The target is a STAS/SEC14 domain-containing protein from Corallincola.

Target sequence: MFASHGSYEISLLQNNSIVKVKFIGAWNKEAVFDFFDDLKKCPLAERWVAIADLTEWEGATPELTEAYLPVVDWCLAHGECATGHIYAKNWQYLFVEKLRLYRSQSIPQMSFTDESSAIAWANSQLHAVAV

Starting binder: MLENLSPKEIVIRFFDAYIEKVAEKGYSEEEQLKLAKKVAKQADEIWEEAEKDPKKAIKKFEKALQ

The two are predicted to dock like this:
């Protein structure tokens, strides 16, 4: 008996090259499955930056992190070139840190406490040639 | 011992203890969701306290896991 808990808002910006996802409420693994299905349907640019807005994220069941790793793998395989995170609470940053270590050798990652800084950074990553 | 840890390390220990408690007690999915919200709020409070007074944060940690 599976019920999805938690919600999200996916916004495609900059001709679908910035994918901002707002995570809302307390999440279980079933919410990850629902989110992943929707993400896979998005008309993503060949090269894109992810922005995870965690400011309204209220918690997660213990299984969530493991359930999310396939999402991370898929994004890396399908054009994600950088990841930014917006957090409001310290515990949210802890979750970000775990996922950052998982990605650590693949793409640039940065954490922010405000959206405008995150979007500016995403645009800079899209326009970077090679560093 | 715990009072020598950074605020981040104290909260990591708190989340580890929460995960162990859920595994031992076999909470239903609905109970786990209620706990997830409570634990996130408690973790935030423990982190803020640990930046000011690690001993008091450890007491909050211990009380929250009772």
């Amino acid at each position: 008996m599976f019920a999805s808990h938690g919600s999200y808002e996916i916004s495609l910006l900059q001709n679908n090259s910035i994918v901002k996802v707002k995570f809302i409420g307390a999440w279980n693994k079933e919410a990850v499955f629902d989110f992943f299905d929707d993400l896979k349907k998005c008309p993503l640019a060949e090269r894109w930056v992810a922005i995870a807005d965690l400011t309204e994220w209220e918690g997660a069941t213990p299984e969530l992190t493991e359930a999310y790793l396939p999402v991370v793998d898929w994004c890396l395989a399908h054009g994600e070139c950088a990841t930014g995170h917006i957090y409001a609470k310290n515990w949210q940053y802890l979750f970000v840190e775990k996922l950052r270590l998982y990605r650590s050798q693949s793409i640039p990652q940065m954490s922010f406490t405000d959206e405008s800084s995150a979007i500016a950074w995403a645009n800079s990553q899209l326009h970077a040639v090679a560093v | 011992m715990l009072e020598n840890l950074s605020p981040k390390e104290i909260v990591i220990r708190f989340f580890d203890a929460y995960i162990e408690k859920v595994a031992e007690k076999g909470y239903s999915e609905e109970e786990q969701l209620k706990l997830a919200k409570k634990v996130a709020k408690q973790a935030d409070e423990i982190w803020e306290e640990a930046e000011k007074d690690p001993k008091k944060a450890i007491k909050k940690f211990e009380k929250a896991l009772q």

All structures here are computed models, and every binding outcome is a prediction drawn from them rather than a measurement.

## Mutant 1

Predicted affinity after changing the binder's Ala36 to Leu: sharply reduced from the starting design, our current lead. Ala36, on helix 2, rests against target Ala60. Leucine needs more room, which this setting may not provide, but the model gives no reliable binding mode to check that against.

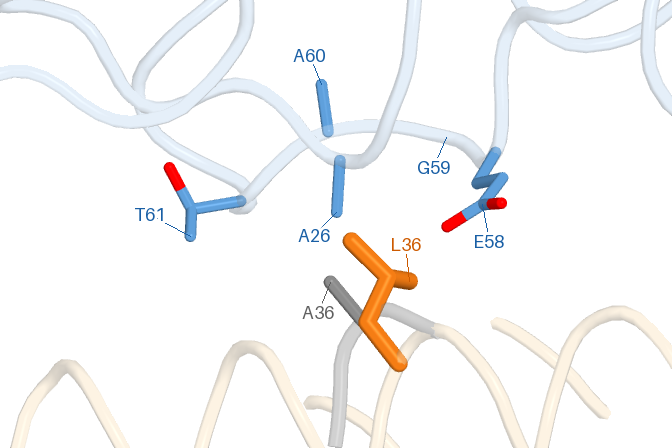
Ala36 to Leu near target Gly59, Ala60 and Thr61, with the old side chain gray, the new one orange and target residues blue. Throughout, dashed lines are the polar contacts of just the one model drawn; the text counts only contacts that most of the models share.

## Mutant 2

Flagging Val11 to Ile, Phe15 to Ala and Leu33 to Met: modeled as probably looser than the current lead. In the lead, Val11 touches target Leu94, Phe15 covers target Trp91 and Leu94, and Leu33 meets target His5 and Thr61. The mutant's placement is uncertain. Losing the aromatic ring is a plausible cost, though no replacement is isolated.

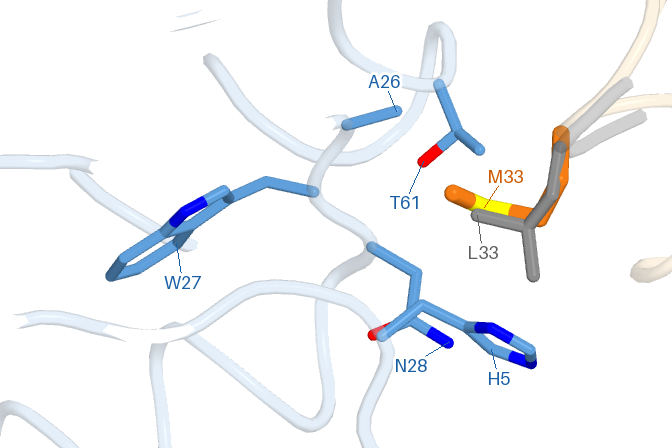
Leu33 to Met beside target His5, Ala26 and Thr61.

## Mutant 3

Combining Phe15 to His, Tyr18 to Ser and Glu51 to Gln is predicted to reduce affinity relative to the current lead. His15 leaves target Trp91 and Leu94, instead touching target Phe95 and hydrogen-bonding to Lys98. Ser18 loses the tyrosine's contact with target Pro62, and position 51 has no lasting partner either way. Helix 1 seems to give up more nonpolar packing than the new contacts repay.

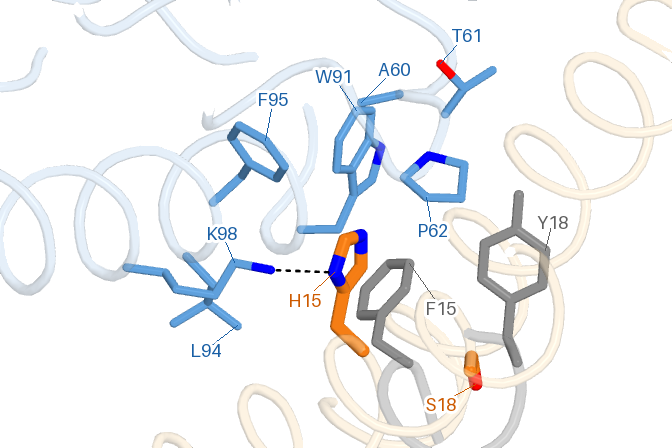
Phe15 to His and Tyr18 to Ser, with target Pro62, Trp91, Phe95 and Lys98.

## Mutant 4

Expected affinity after Lys8 to Arg, Ala36 to Glu and Lys37 to Asn: much lower. The lead's Lys8 and Lys37 form salt bridges with target Glu97 and Glu58, respectively. No dependable complex emerges, but removing a positive charge and adding a negative one near the target's Glu58 loop could be unfavorable.

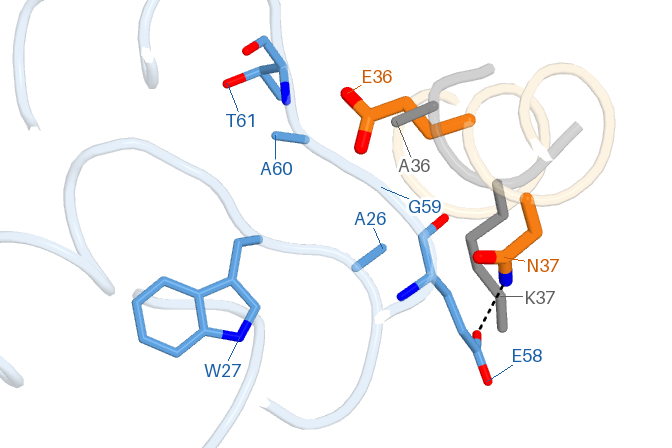
Ala36 to Glu and Lys37 to Asn along target Glu58, Gly59 and Ala60.

## Mutant 5

Lys8 to Leu probably loosens binding, according to the model. Leucine keeps the contact with target Leu94 but cannot form the salt bridge to target Glu97, suggesting that the charge matters. Packing also thins elsewhere, including between binder Phe15 and target Trp91.

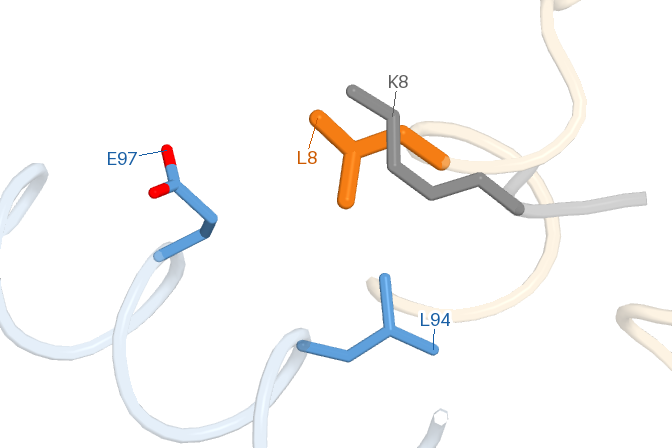
Lys8 to Leu next to target Leu94 and Glu97.

## Mutant 6

Val22 to Ala, compared with the current lead, is predicted to weaken binding. Valine on helix 1 sits against target Pro62, whereas alanine only grazes it, and binder Tyr18 loses that proline too. A lone methyl group appears too short to cover the ring.

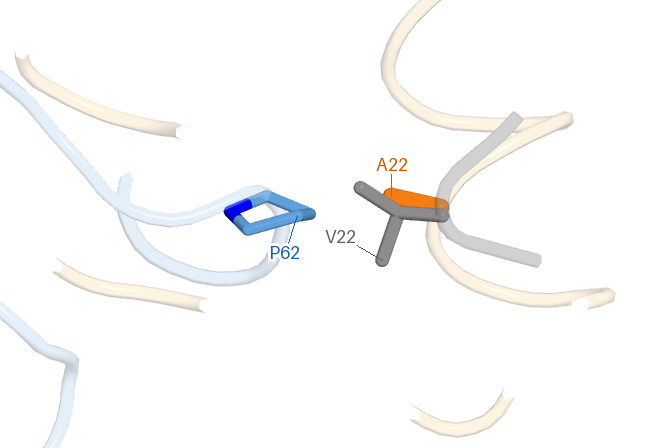
Val22 to Ala beside target Pro62.

## Mutant 7

Computed affinity after Ile19 to Val: essentially unchanged. Both branched side chains reach target Pro62 from helix 1, so isoleucine's extra carbon looks dispensable. With no clear gain, the current lead keeps Ile19.

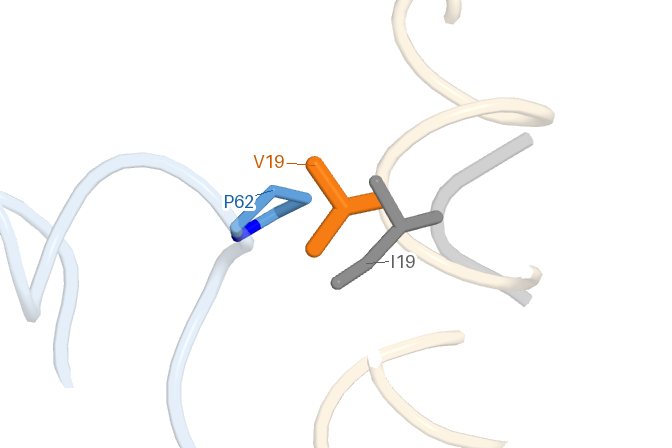
Ile19 to Val beside target Pro62.

## Mutant 8

Flagging Glu29 to Leu, Ala40 to Tyr and Trp47 to Ser: expected to bind more loosely than the current lead. Along the lead's helix 2, Glu29 skims target Ala3 and Asn28, Ala40 meets target Trp91, and Trp47 lies on target Asn90 and Leu94. Crowding at 40 or lost aromatic surface at 47 could hurt, but the mutant's geometry is too uncertain to tell.

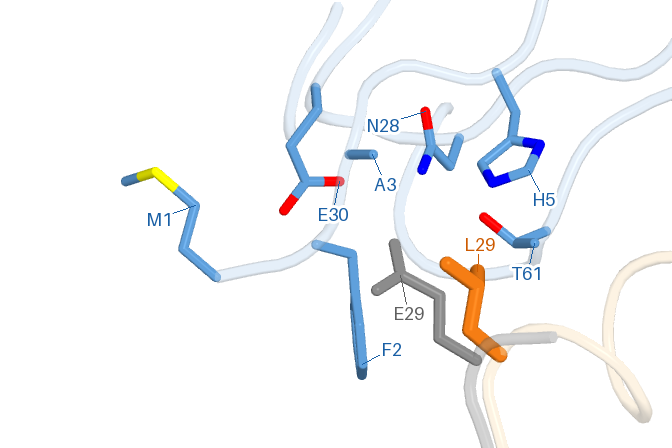
Glu29 to Leu near target Ala3, Asn28 and Glu30.

## Mutant 9

Asp44 to Thr is predicted to preserve affinity. Aspartate on helix 2 contacts target Lys89 and Trp91 and hydrogen-bonds to the backbone of target Asn90. Threonine stays against Lys89 and hydrogen-bonds to Trp91 instead, while binder Ala43 and Trp47 gain contact with that tryptophan. It looks like an even trade, and Asp44 stays.

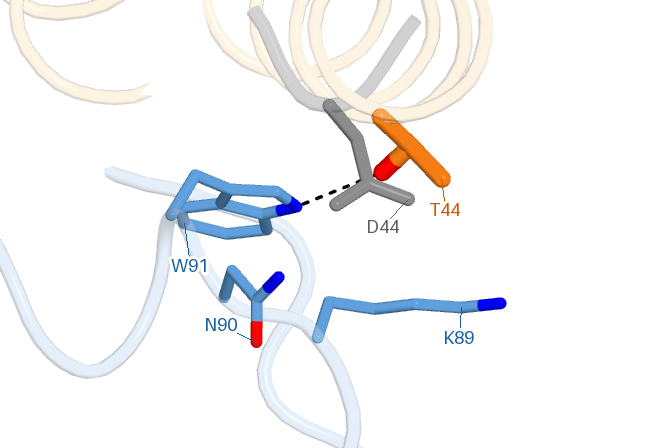
Asp44 to Thr with target Lys89, Asn90 and Trp91.

## Mutant 10

Modeled affinity after Glu29 to Arg, Leu33 to Phe and Glu51 to Ser: reduced. Arg29 gains salt bridges to target Glu30 and Glu63, Phe33 adds target Ala26 to leucine's contacts, and Ser51 stays off the interface. However, Arg29 also approaches the target's positive Lys29, and binder Asp44 loses target Lys89. Those costs may outweigh the gains, though the contacts don't settle it.

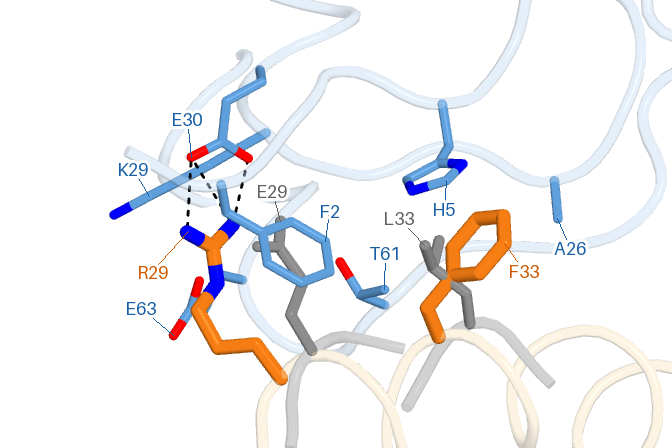
Glu29 to Arg and Leu33 to Phe among target His5, Lys29, Glu30 and Glu63.

## Mutant 11

Lys37 to Arg is probably indistinguishable from the current lead in predicted affinity. Either residue leans on target Ala26 and pairs with target Glu58, so a long, positive side chain seems sufficient. The lead retains lysine.

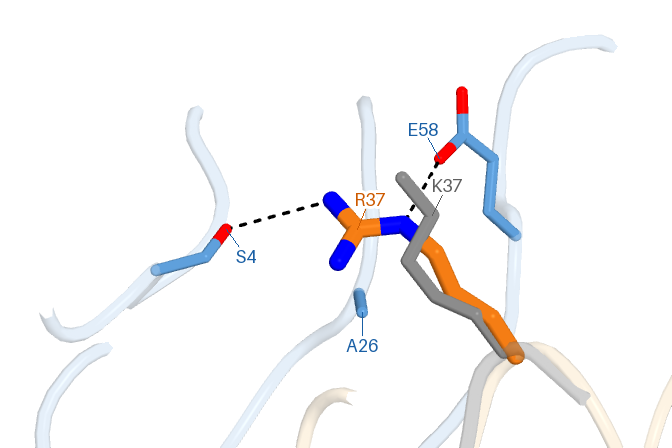
Lys37 to Arg near target Ala26 and Glu58.

## Mutant 12

Together, Leu33 to Lys, Lys37 to Phe and Ala40 to Leu are predicted to cut affinity severely. The binder cannot be placed reliably. Chemically, Lys33 brings charge where leucine lay against target His5 and Thr61, Phe37 cannot form a salt bridge with target Glu58, and Leu40 adds bulk beside target Trp91. Any of these could contribute.

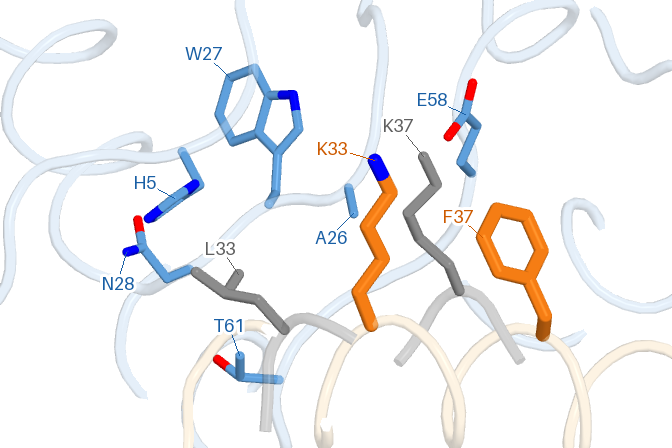
Leu33 to Lys and Lys37 to Phe with target His5, Ala26, Glu58 and Thr61.

## Mutant 13

Predicted affinity after Glu29 to Tyr, Gln32 to Tyr and Leu33 to Val: greatly reduced. The lead's Glu29 and Gln32 only brush the target, the latter around Pro62. Large rings may fit this edge poorly, and valine may fall short of target His5 and Thr61, but there is no trustworthy complex to confirm either idea.

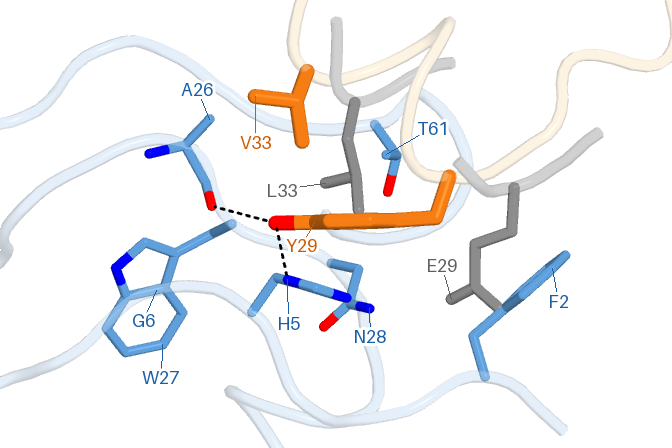
Glu29 to Tyr and Leu33 to Val near target His5, Asn28 and Thr61.

## Mutant 14

Flagging Glu51 to Gln: modeled as much tighter than the current lead, which it now replaces. Neither side chain holds a target contact from this helix 2 position. Elsewhere, binder Ile12 shifts from target Leu94 to Glu97 and Lys98, and binder Lys8 adds packing against Glu97. Removing a negative charge may act indirectly, but the contacts don't explain so large a gain. Mutant 3 carried this same replacement, apparently masked by its companions.

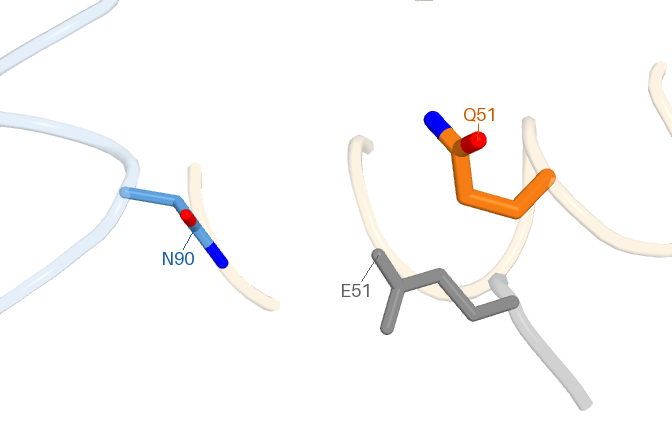
Glu51 to Gln, shown with target Asn90.

## Mutant 15

Glu29 to Ile, Leu33 to Met and Asp44 to Pro are expected to lower affinity steeply. In the current lead, Glu29 touches target Phe2 and His5, Leu33 touches target His5 and Ala26, and Asp44 hydrogen-bonds to the backbone of target Trp91. Proline would remove that bond and could distort helix 2, making it a reasonable suspect, though the binding mode is unresolved.

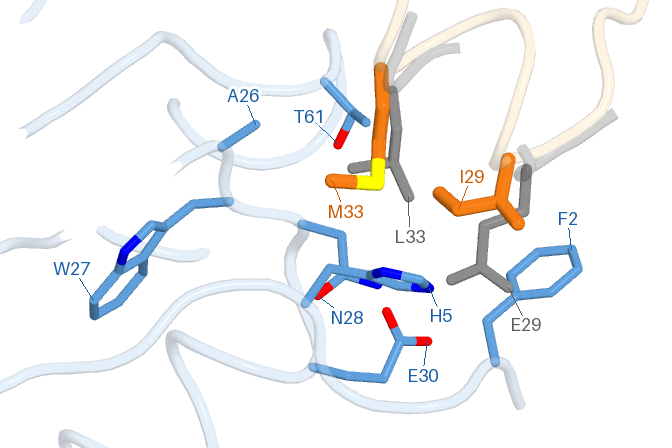
Leu33 to Met and Glu29 to Ile near target Phe2, His5 and Ala26.

## Mutant 16

Computed affinity after Ile12 to Phe, Ala36 to Leu and Ala40 to Asn: improved, and all three enter the current lead. Phe12 presents a broader surface to the same target residues, Glu97, Lys98 and Leu101. Leu36 keeps target Gly59 and Ala60 and reaches Ala26. Asn40 stays against target Trp91 and adds a hydrogen bond to the backbone of target Glu58.

None can take sole credit. Leu36 alone fared very badly in mutant 1, so its effect seems to depend on the surrounding sequence.

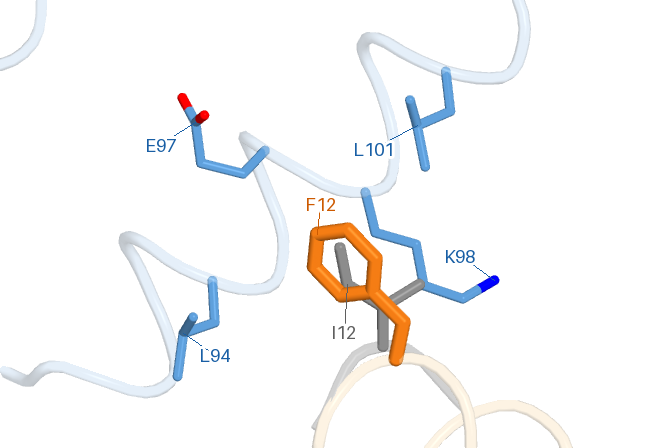
Ile12 to Phe with target Glu97, Lys98 and Leu101.

## Mutant 17

With Lys8 to Leu, Ile19 to Tyr and Leu33 to Asn, modeled binding is far looser than the current lead's. No convincing arrangement emerges. Leu8 again forfeits the salt bridge to target Glu97, Tyr19 may crowd target Pro62, and polar Asn33 is probably a poor substitute for leucine against target His5, Ala26 and Thr61.

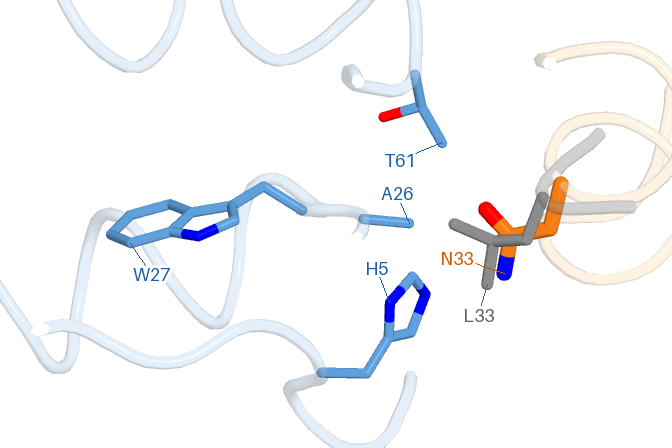
Leu33 to Asn beside target His5, Ala26 and Thr61.

## Mutant 18

Val11 to Leu, Asp16 to Glu and Asn40 to Glu are predicted to reduce affinity drastically. The first two lengthen side chains that already reach their target partners, Leu94 by packing and Lys98 by a salt bridge. The third swaps an amide bonded to the backbone of target Glu58 for an acid. Repulsion there is plausible, but unverified without a credible complex.

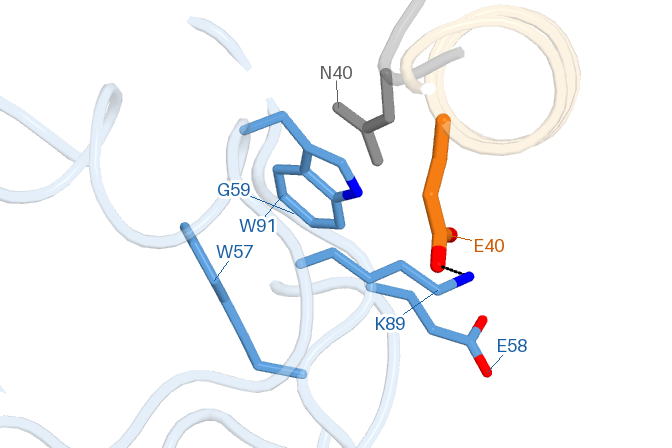
Asn40 to Glu near target Glu58, Gly59 and Trp91.

## Mutant 19

Expected affinity after Asn4 to Asp, Phe15 to Trp and Trp47 to Tyr: improved, making this the current lead. Trp15 keeps phenylalanine's contacts with target Leu94 and Lys98 and extends to Trp91 and Phe95. Tyr47 preserves the contacts with target Asn90 and Leu94, while loop position 4 remains off the interface. The larger ring at 15 is an appealing explanation, though it is not tested alone.

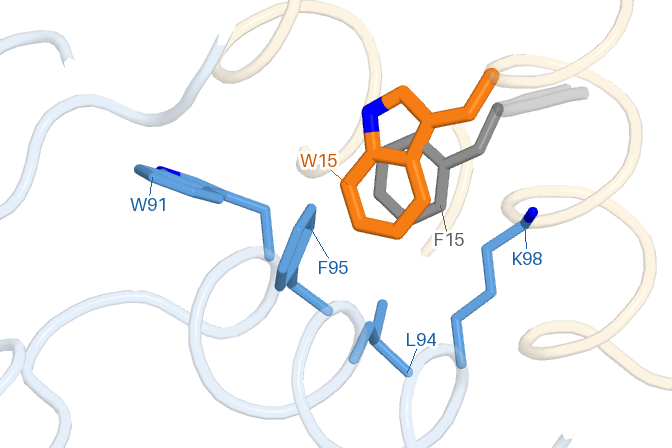
Phe15 to Trp among target Trp91, Leu94, Phe95 and Lys98.

## What the predictions favor

The best design is mutant 19, which also carries the replacements from mutants 14 and 16 and is predicted to bind far better than the start.

Final binder: MLEDLSPKEIVFRFWDAYIEKVAEKGYSEEEQLKLLKKVNKQADEIYEEAQKDPKKAIKKFEKALQ

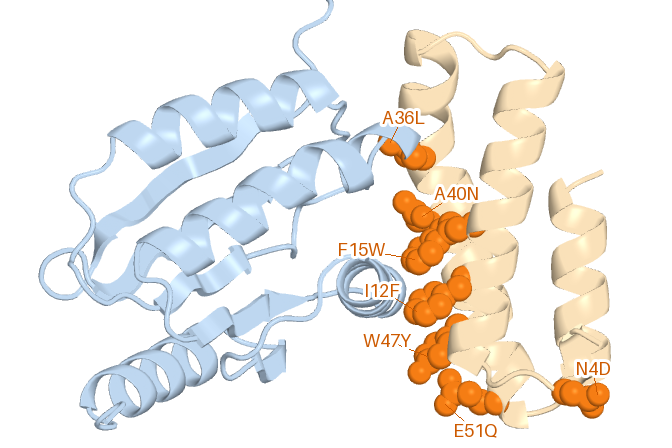
The final complex, with the target pale blue, the binder pale orange and side chains that differ from the start as orange spheres.

On binder helix 1, the predictions favor nonpolar coverage of the target helix running from Trp91 to Leu101: valine at 11 and aromatics at 12 and 15. Binder Lys8 and Asp16 flank this patch with salt bridges to target Glu97 and Lys98. Around target Pro62, isoleucine or valine serves at binder position 19, and valine beats alanine at 22.

On helix 2, the favored design sets Leu33 and Leu36 against the target loops around Ala26 and Ala60, uses Asn40 and Asp44 to hydrogen-bond to target backbone, and keeps an aromatic at 47 beside target Leu94. Glutamine is strongly preferred to glutamate at binder position 51, despite having no lasting contact.

The predictions argue against losing the positive charge at binder position 8. Less certainly, since they come only in combinations, they also disfavor small or polar residues at 15, departures from leucine at 33, acids at 36 or 40, and proline at 44. Bulk at 36 needs judging together with the rest of the sequence.